A nanobody against a MerR family transcriptional regulator

A glutamate on one helix of the target, a MerR family transcriptional regulator from Burkholderiales, lies amid leucines and a proline, placing a negative charge in an otherwise largely nonpolar patch. The binder is a nanobody, and both chains are numbered sequentially, without an antibody numbering scheme. All structures and binding effects described here come from computation rather than measurement.

Target sequence: MRIGELARRTGVSERMLRYYENEGLLNPRRTDSGYREYGSDEVDAAQRIRTLSAAGLKISSIRLLLPCVLGEKPVFHPCVEARALLRGEVEKLDVRLRELSETREVVARLLNAVDTNETLAL

Starting binder sequence: QVQLVESGGGLVQAGGSLRLSCAASGSDFRISFLGWYRQAPGKQREVVATSFLNGDTYYADSVKGRFTISRDNDKNTVDLQMNNLKPEDTADYYCRAFVYDKKNGYAEYWGQGTQVTVSS

The two are predicted to dock like this:
């Protein structure tokens, strides 16, 4: 497929897809005519990159993680460090989840107070 | 190409402190992390501390709370402050850079190492 179809399938803009290629995260094959050709592997990679980016990971972190996630590791690839980075990201997400849960609890208490015509306790 | 030069090793008594430094120089590469490894006699090389480009750090359980890694991106240096040193910290300490080169893929670079000896 061409870059326009890849963008539609992944929800990643063509500009971002070219940026990922420039950063070495996408390595599309070339046709005999020299056009870029994207396959199912590039769809999967672009979707994973988008998911990790949406989770707040920087490109440098995503670059480290991809070989471990995709199973295409060089012999010397530092998956210990990659695992440590992922563990840190999970811990950051756990903090955000707790903060969201606390916020939800406050709003739920306010809703209950309004429903029962009680004094709001903030 | 990246070159790594360590300094700061030496002999210290148990409970003492040392500061290791690693200077990275060379051509521009997309460095994913800079960190410290160590190898004690007869043991495999192990990770000690890692400074990731996003500002996160990693420490091996054996050094948590005692060692602190810090990075100066302007000088391309990474330092390891080692406090409350123990005889089991005795090893050769190596700086490592893990980089991405678009043409050649992933590559690693190691320093020459600096010896740390902690006497009881």
């Amino acid at each position: 497929m061409r870059i326009g179809e890849l963008a539609r399938r992944t929800g990643v803009s063509e500009r971002m897809l070219r940026y990922y290629e420039n950063e070495g995260l996408l390595n599309p094959r070339r046709t005999d005519s020299g056009y870029r050709e994207y396959g199912s592997d590039e769809v999967d990679a672009a979707q994973r990159i988008r998911t990790l980016s949406a989770a707040g990971l920087k490109i440098s972190s995503i670059r480290l993680l991809l070989p471990c996630v995709l199973g295409e590791k060089p012999v010397f690839h530092p998956c210990v460090e990659a695992r440590a980075l992922l563990r840190g990201e999970v811990e950051k997400l756990d903090v955000r989840l707790r903060e969201l849960s606390e916020t939800r609890e406050v709003v739920a208490r306010l809703l209950n107070a309004v429903d029962t015509n009680e004094t709001l306790a903030l | 190409q990246v070159q790594l030069v360590e300094s700061g090793g030496g002999l210290v008594q148990a409970g003492g402190s040392l500061r290791l430094s690693c200077a990275a120089s060379g051509s521009d590469f997309r460095i994913s992390f800079l960190g410290w490894y160590r190898q004690a006699p007869g043991k495999q090389r192990e990770v000690v501390a890692t400074s990731f480009l996003n500002g996160d750090t990693y420490y091996a359980d054996s050094v948590k709370g005692r060692f602190t890694i810090s990075r100066d991106n302007d000088k391309n240096t990474v330092d390891l402050q080692m406090n409350n040193l123990k005889p089991e910290d005795t090893a050769d300490y190596y700086c490592r850079a893990f980089v991405y080169d678009k043409k050649n893929g992933y590559a690693e670079y190691w320093g020459q190492g600096t010896q740390v000896t902690v006497s009881s």

That glutamate is E81. In the starting model it forms a salt bridge with the binder's R96 and a hydrogen bond with its Y37, while binder residues F33, T50 and F52 pack against it. The site extends along the same target helix to K92, and across to S60, R63, L64 and the region around E23. Each mutant is made from the running best, initially the starting binder, and compared with it.

R30Y with F33M, both in CDR1, likely makes the nanobody a looser binder. Originally R30 pairs with target E23, and F33 rests on target L64, P78 and E81. The mutant cannot be placed with confidence, so its contacts are unknown. Losing either the charge or the ring could be responsible, and neither replacement is kept.

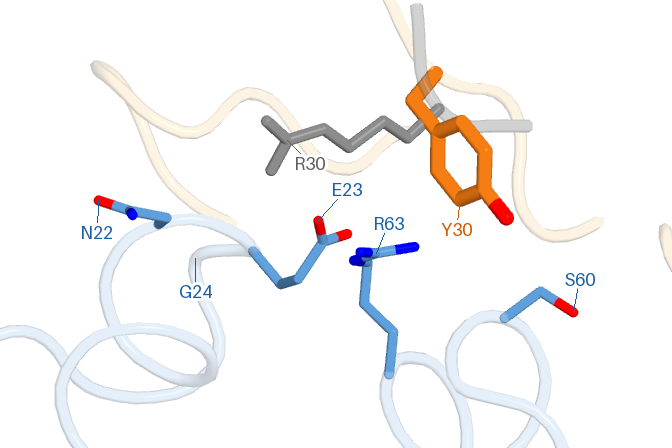
R30Y near target E23 and R63, with the old side chain in gray, the new one in orange and target residues in blue. In every panel, a dashed line is a polar contact in that particular model; only those that persist from model to model count as bonds in the text.

The mutant carrying L53I in CDR2 and Y100N in CDR3 is predicted to bind about as well as the running best. The nanobody, however, sits differently. Position 53 leaves target S60 and grazes G24 and N27. Y100 lies against target G24 and R63, whereas N100 hydrogen-bonds to target R29, E42 and the backbone of N27. The tie therefore says little about the original site, and the running best stands.

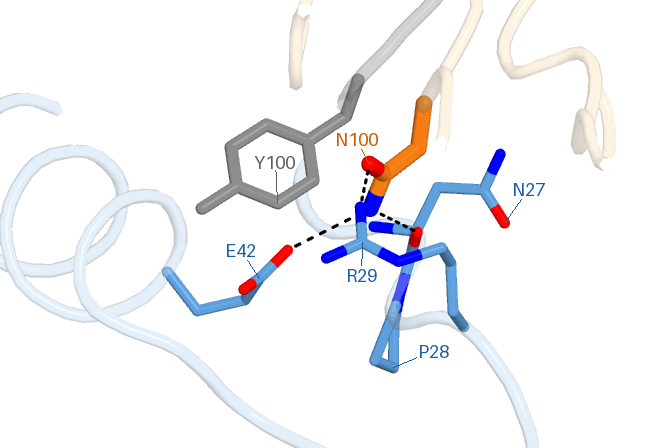
Y100N near target N27, R29 and E42, with the old binder laid onto the new pose.

The complex bearing N54S in CDR2 is likely tighter than with the running best. The asparagine only brushes the target, while the serine's backbone hydrogen-bonds to target K58, and binder D56 now packs on target L85. A smaller side chain may let the loop settle closer. This apparently outweighs losing the binder's R30 salt bridge, L53 packing and Y100 hydrogen bond in this model. N54S is carried forward.

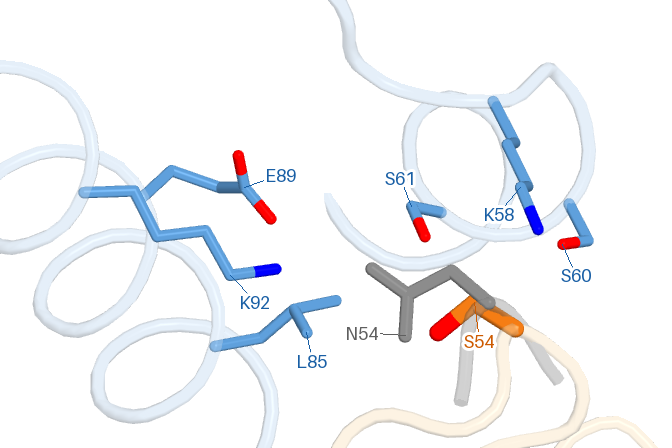
N54S among target K58, S60, S61, L85, E89 and K92.

With L53D in CDR2, predicted binding deteriorates. The leucine, now only just reaching target S60, gives way to an aspartate that hydrogen-bonds to it. The contacts do not explain the decline, although a carboxylate pays for shedding water, and the new bond may not cover that cost here. Leucine is retained.

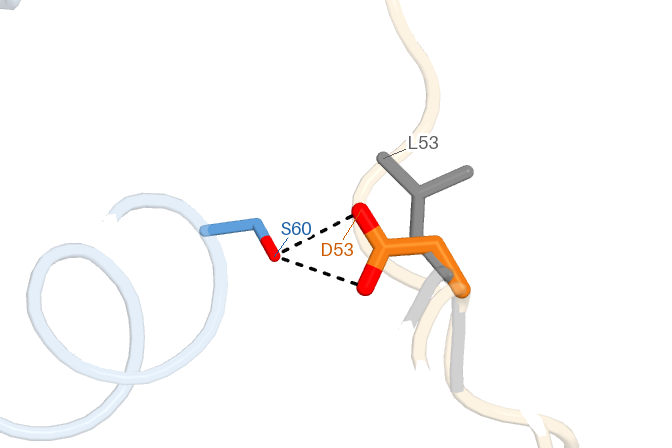
L53D beside target S60.

Under F52I in CDR2 and K102Y in CDR3, expected binding goes down sharply. In the running best, F52 covers target L64, E81 and L85, and K102 hydrogen-bonds to the backbone of target N22. No reliable arrangement emerges for the mutant. Isoleucine may cover less than the ring does, but its effect cannot be separated from that of K102Y, and both are discarded.

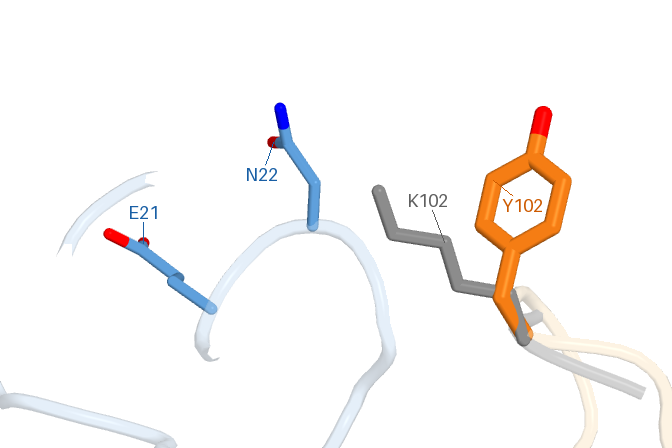
K102Y near target E21 and N22, with the mutant laid onto the earlier design's pose.

T50I with D56I, both in CDR2, likely makes the nanobody a tighter binder. I50 packs on target E81 as the threonine does. D56 lies on target L85 and pairs with K92, but is close to the like charge of E89; I56 packs along L85, G88, E89 and K92. Exchanging mixed electrostatics for nonpolar contact plausibly suits this helix, though neither replacement is tested alone. Binder R96 loses a hydrogen bond to the target's F76 backbone, and K102 its packing on N22. The pair joins the running best.

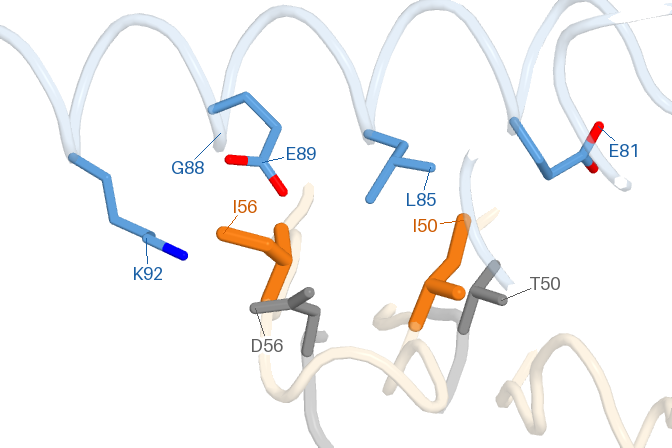
D56I and T50I against target E81, L85, G88, E89 and K92.

The mutant combining R30Y in CDR1 and R96Y in CDR3 is predicted to bind far worse. In the running best, R30 again pairs with target E23, and R96 with target E81. Tyrosine can form neither salt bridge, and the mutant's position on the target is uncertain. Leaving these glutamates without positive partners is a plausible cause, and both arginines stay.

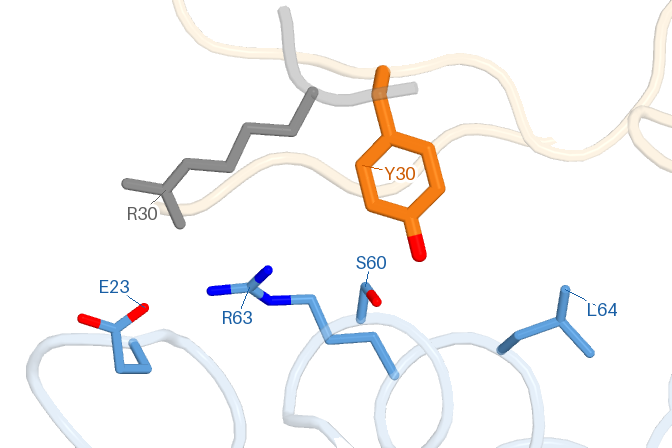
R30Y near target E23, S60, R63 and L64.

The complex bearing S32T in CDR1, L53D in CDR2, and F98W and Y100W in CDR3 is likely tighter than with the running best. Threonine's added methyl group may explain why T32 packs on target L64, which serine scarcely reaches. D53 trades packing on target S60 for a hydrogen bond. W98 keeps target P78 but gives up L64 and H77, and W100 keeps R63 but leaves G24. No single replacement can be credited, and since L53D alone is unfavorable in an earlier background, it may be helped or merely offset here. All four are carried forward.

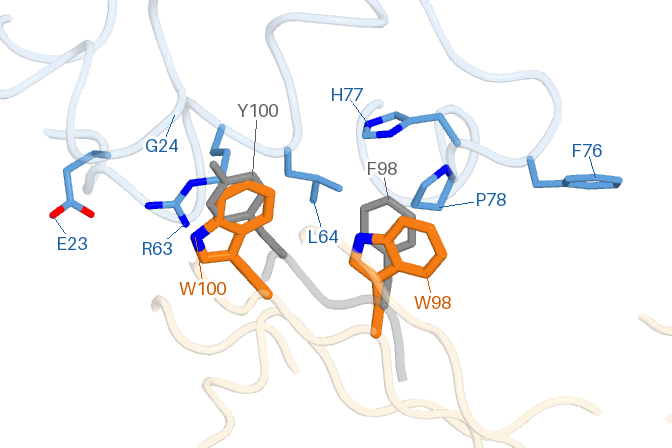
F98W and Y100W near target E23, G24, R63, L64, F76, H77 and P78.

With T32P in CDR1 and I56L in CDR2, predicted binding deteriorates greatly. Position 32 moves from target L64 to S60, and position 56 loses target L85 while keeping G88, E89 and K92. Binder E108 gains target F76, but R30 loses its salt bridge, F33 leaves target P78 and F52 leaves E81. Proline may distort CDR1, or leucine may fit the helix less well. Neither is adopted.

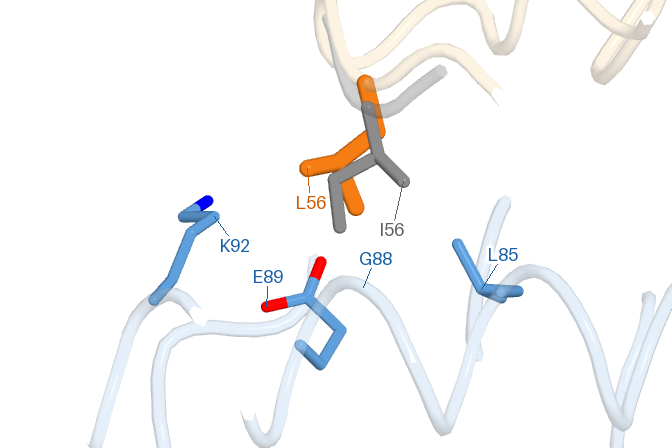
I56L beside target L85, G88, E89 and K92.

Under Y58Q in CDR2 and R96P in CDR3, expected binding falls steeply. The binder loses the ring that rests on target A84 and the charge that pairs with target E81, and modelling finds no convincing placement. Proline also restricts the backbone, so the cause could be structural as well as electrostatic. The running best is unchanged.

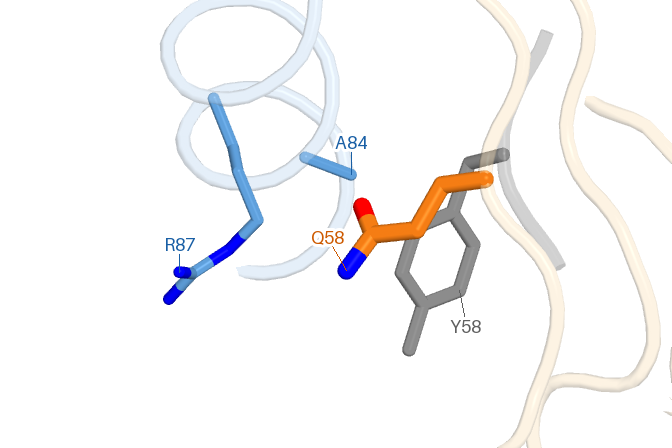
Y58Q near target A84 and R87, with the mutant laid onto the earlier design's pose.

R30T and F33L in CDR1, I50E in CDR2 and R96G in CDR3 together likely make a far looser binder. The nanobody shifts, and both arginine salt bridges disappear: T30 has no lasting contact and G96 only skims target F76. L33 and E50 leave target E81 for F76, with E50 also hydrogen-bonding to H77. Removing a positive charge and adding a negative one beside E81 could explain the displacement. The set is rejected.

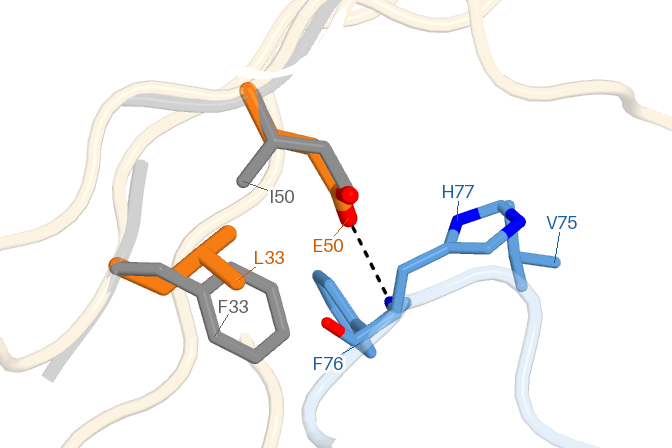
I50E and F33L near target V75, F76 and H77, with the old binder laid onto the new pose.

The mutant carrying F52Y and Y58R in CDR2 is predicted to bind about the same as the running best. Y52 keeps most of the phenylalanine's packing and hydrogen-bonds to the target backbone at E81 and L85. Binder R58 keeps target A84, bonds to its backbone, reaches R87 and G88, and pairs with E91, while I56 loses target K92. The added polar contacts may only repay the cost of displacing water. The pair is not kept.

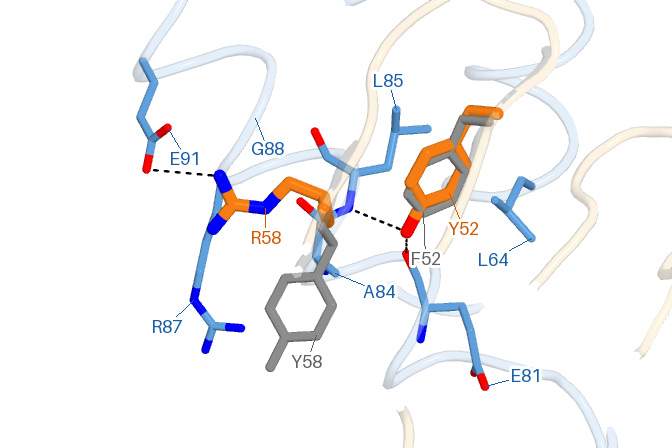
F52Y and Y58R along target L64, E81, A84, L85, R87, G88 and E91.

The complex bearing I50K and I56H in CDR2 with R96Y and W100Y in CDR3 is likely far looser than with the running best. The replaced residues pack on target E81, line the helix from L85 to K92, supply the E81 salt bridge and rest on R63, respectively. No trustworthy model shows what succeeds these contacts. Lysine at 50 does not appear to compensate for losing R96 in this combination, which is dropped.

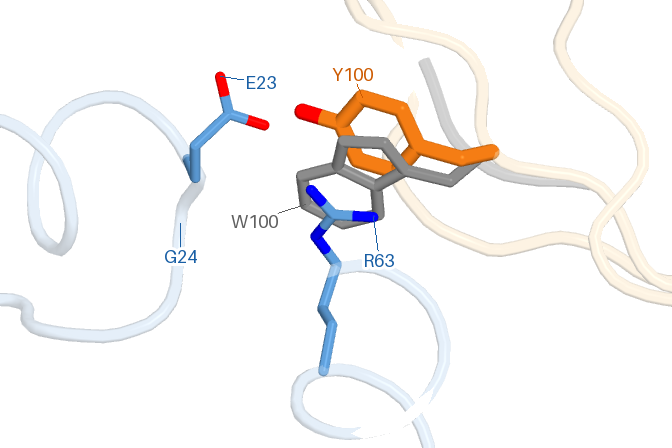
W100Y near target E23, G24 and R63, with the mutant laid onto the earlier design's pose.

With F33Q in CDR1 and I56L in CDR2, predicted binding deteriorates severely. A polar amide replaces the ring over target L64, P78 and E81, and the isoleucine beside target L85 changes shape. How the mutant docks is unresolved. The lost ring is a reasonable suspect, but I56L has now appeared in two very unfavorable mutants, so it may contribute. Neither is retained.

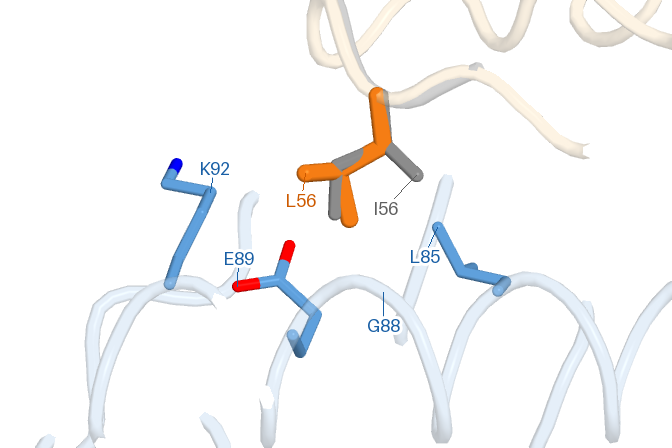
I56L near target L85, G88, E89 and K92, with the mutant laid onto the earlier design's pose.

Under Y106D and A107S in CDR3, expected binding goes up. Y106 packs on target R63 and H77 and hydrogen-bonds to the backbone of R63 and L64, whereas D106 only grazes R63 and H77. Position 107 makes no consistent contact in either form, and binder I56 loses target K92. These contacts do not account for the gain, although attraction between the aspartate and R63 is conceivable. Both replacements are kept.

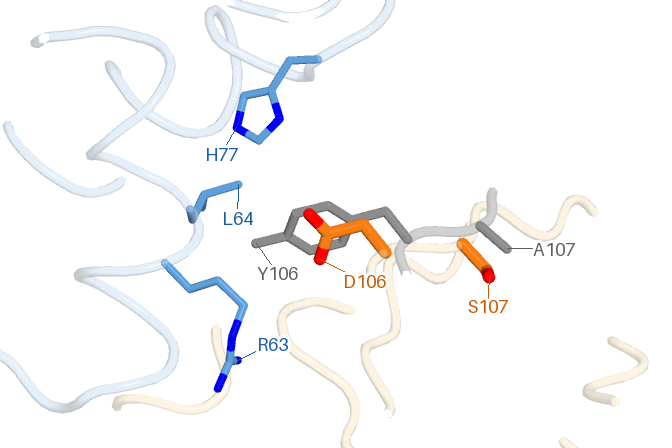
Y106D and A107S near target R63, L64 and H77.

This mutant is the best overall, with a confidently modelled interface and far better predicted binding than the start. It carries S32T, T50I, L53D, N54S, D56I, F98W, Y100W, Y106D and A107S.

Final binder sequence: QVQLVESGGGLVQAGGSLRLSCAASGSDFRITFLGWYRQAPGKQREVVAISFDSGITYYADSVKGRFTISRDNDKNTVDLQMNNLKPEDTADYYCRAWVWDKKNGDSEYWGQGTQVTVSS

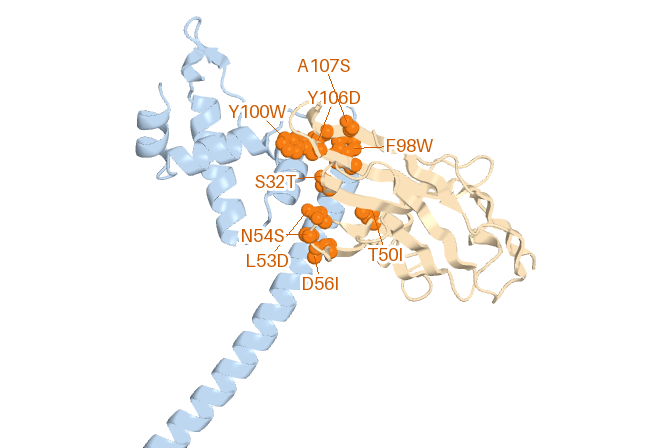
The whole final complex, with the target in pale blue, the binder in pale orange and side chains that differ from the start as orange spheres.

The predictions favor a binder that meets target E81 with arginine at 96 and the hydroxyl of framework Y37, and surrounds it with nonpolar side chains: F33, I50 and an aromatic ring at 52. They favor isoleucine at 56 along target L85, G88 and E89, and a small serine at 54. In the best design, T32 and W98 cover target L64 and P78, W100 lies over E23, G24 and R63, and binder Y58 rests on A84. Charged residues line the edges, with R30 pairing with target E23, K102 bonding to N22, and D53 meeting target S60 and K58, though that aspartate succeeds only alongside other replacements. Position 106 needs no ring.

The predictions argue against replacing binder R96, F33 or R30, and against charge at 50, proline at 32 or leucine at 56, although each warning comes from combined replacements. They also give no reason to add hydrogen bonds for their own sake, since mutants that gain them can be predicted to bind no better, or worse.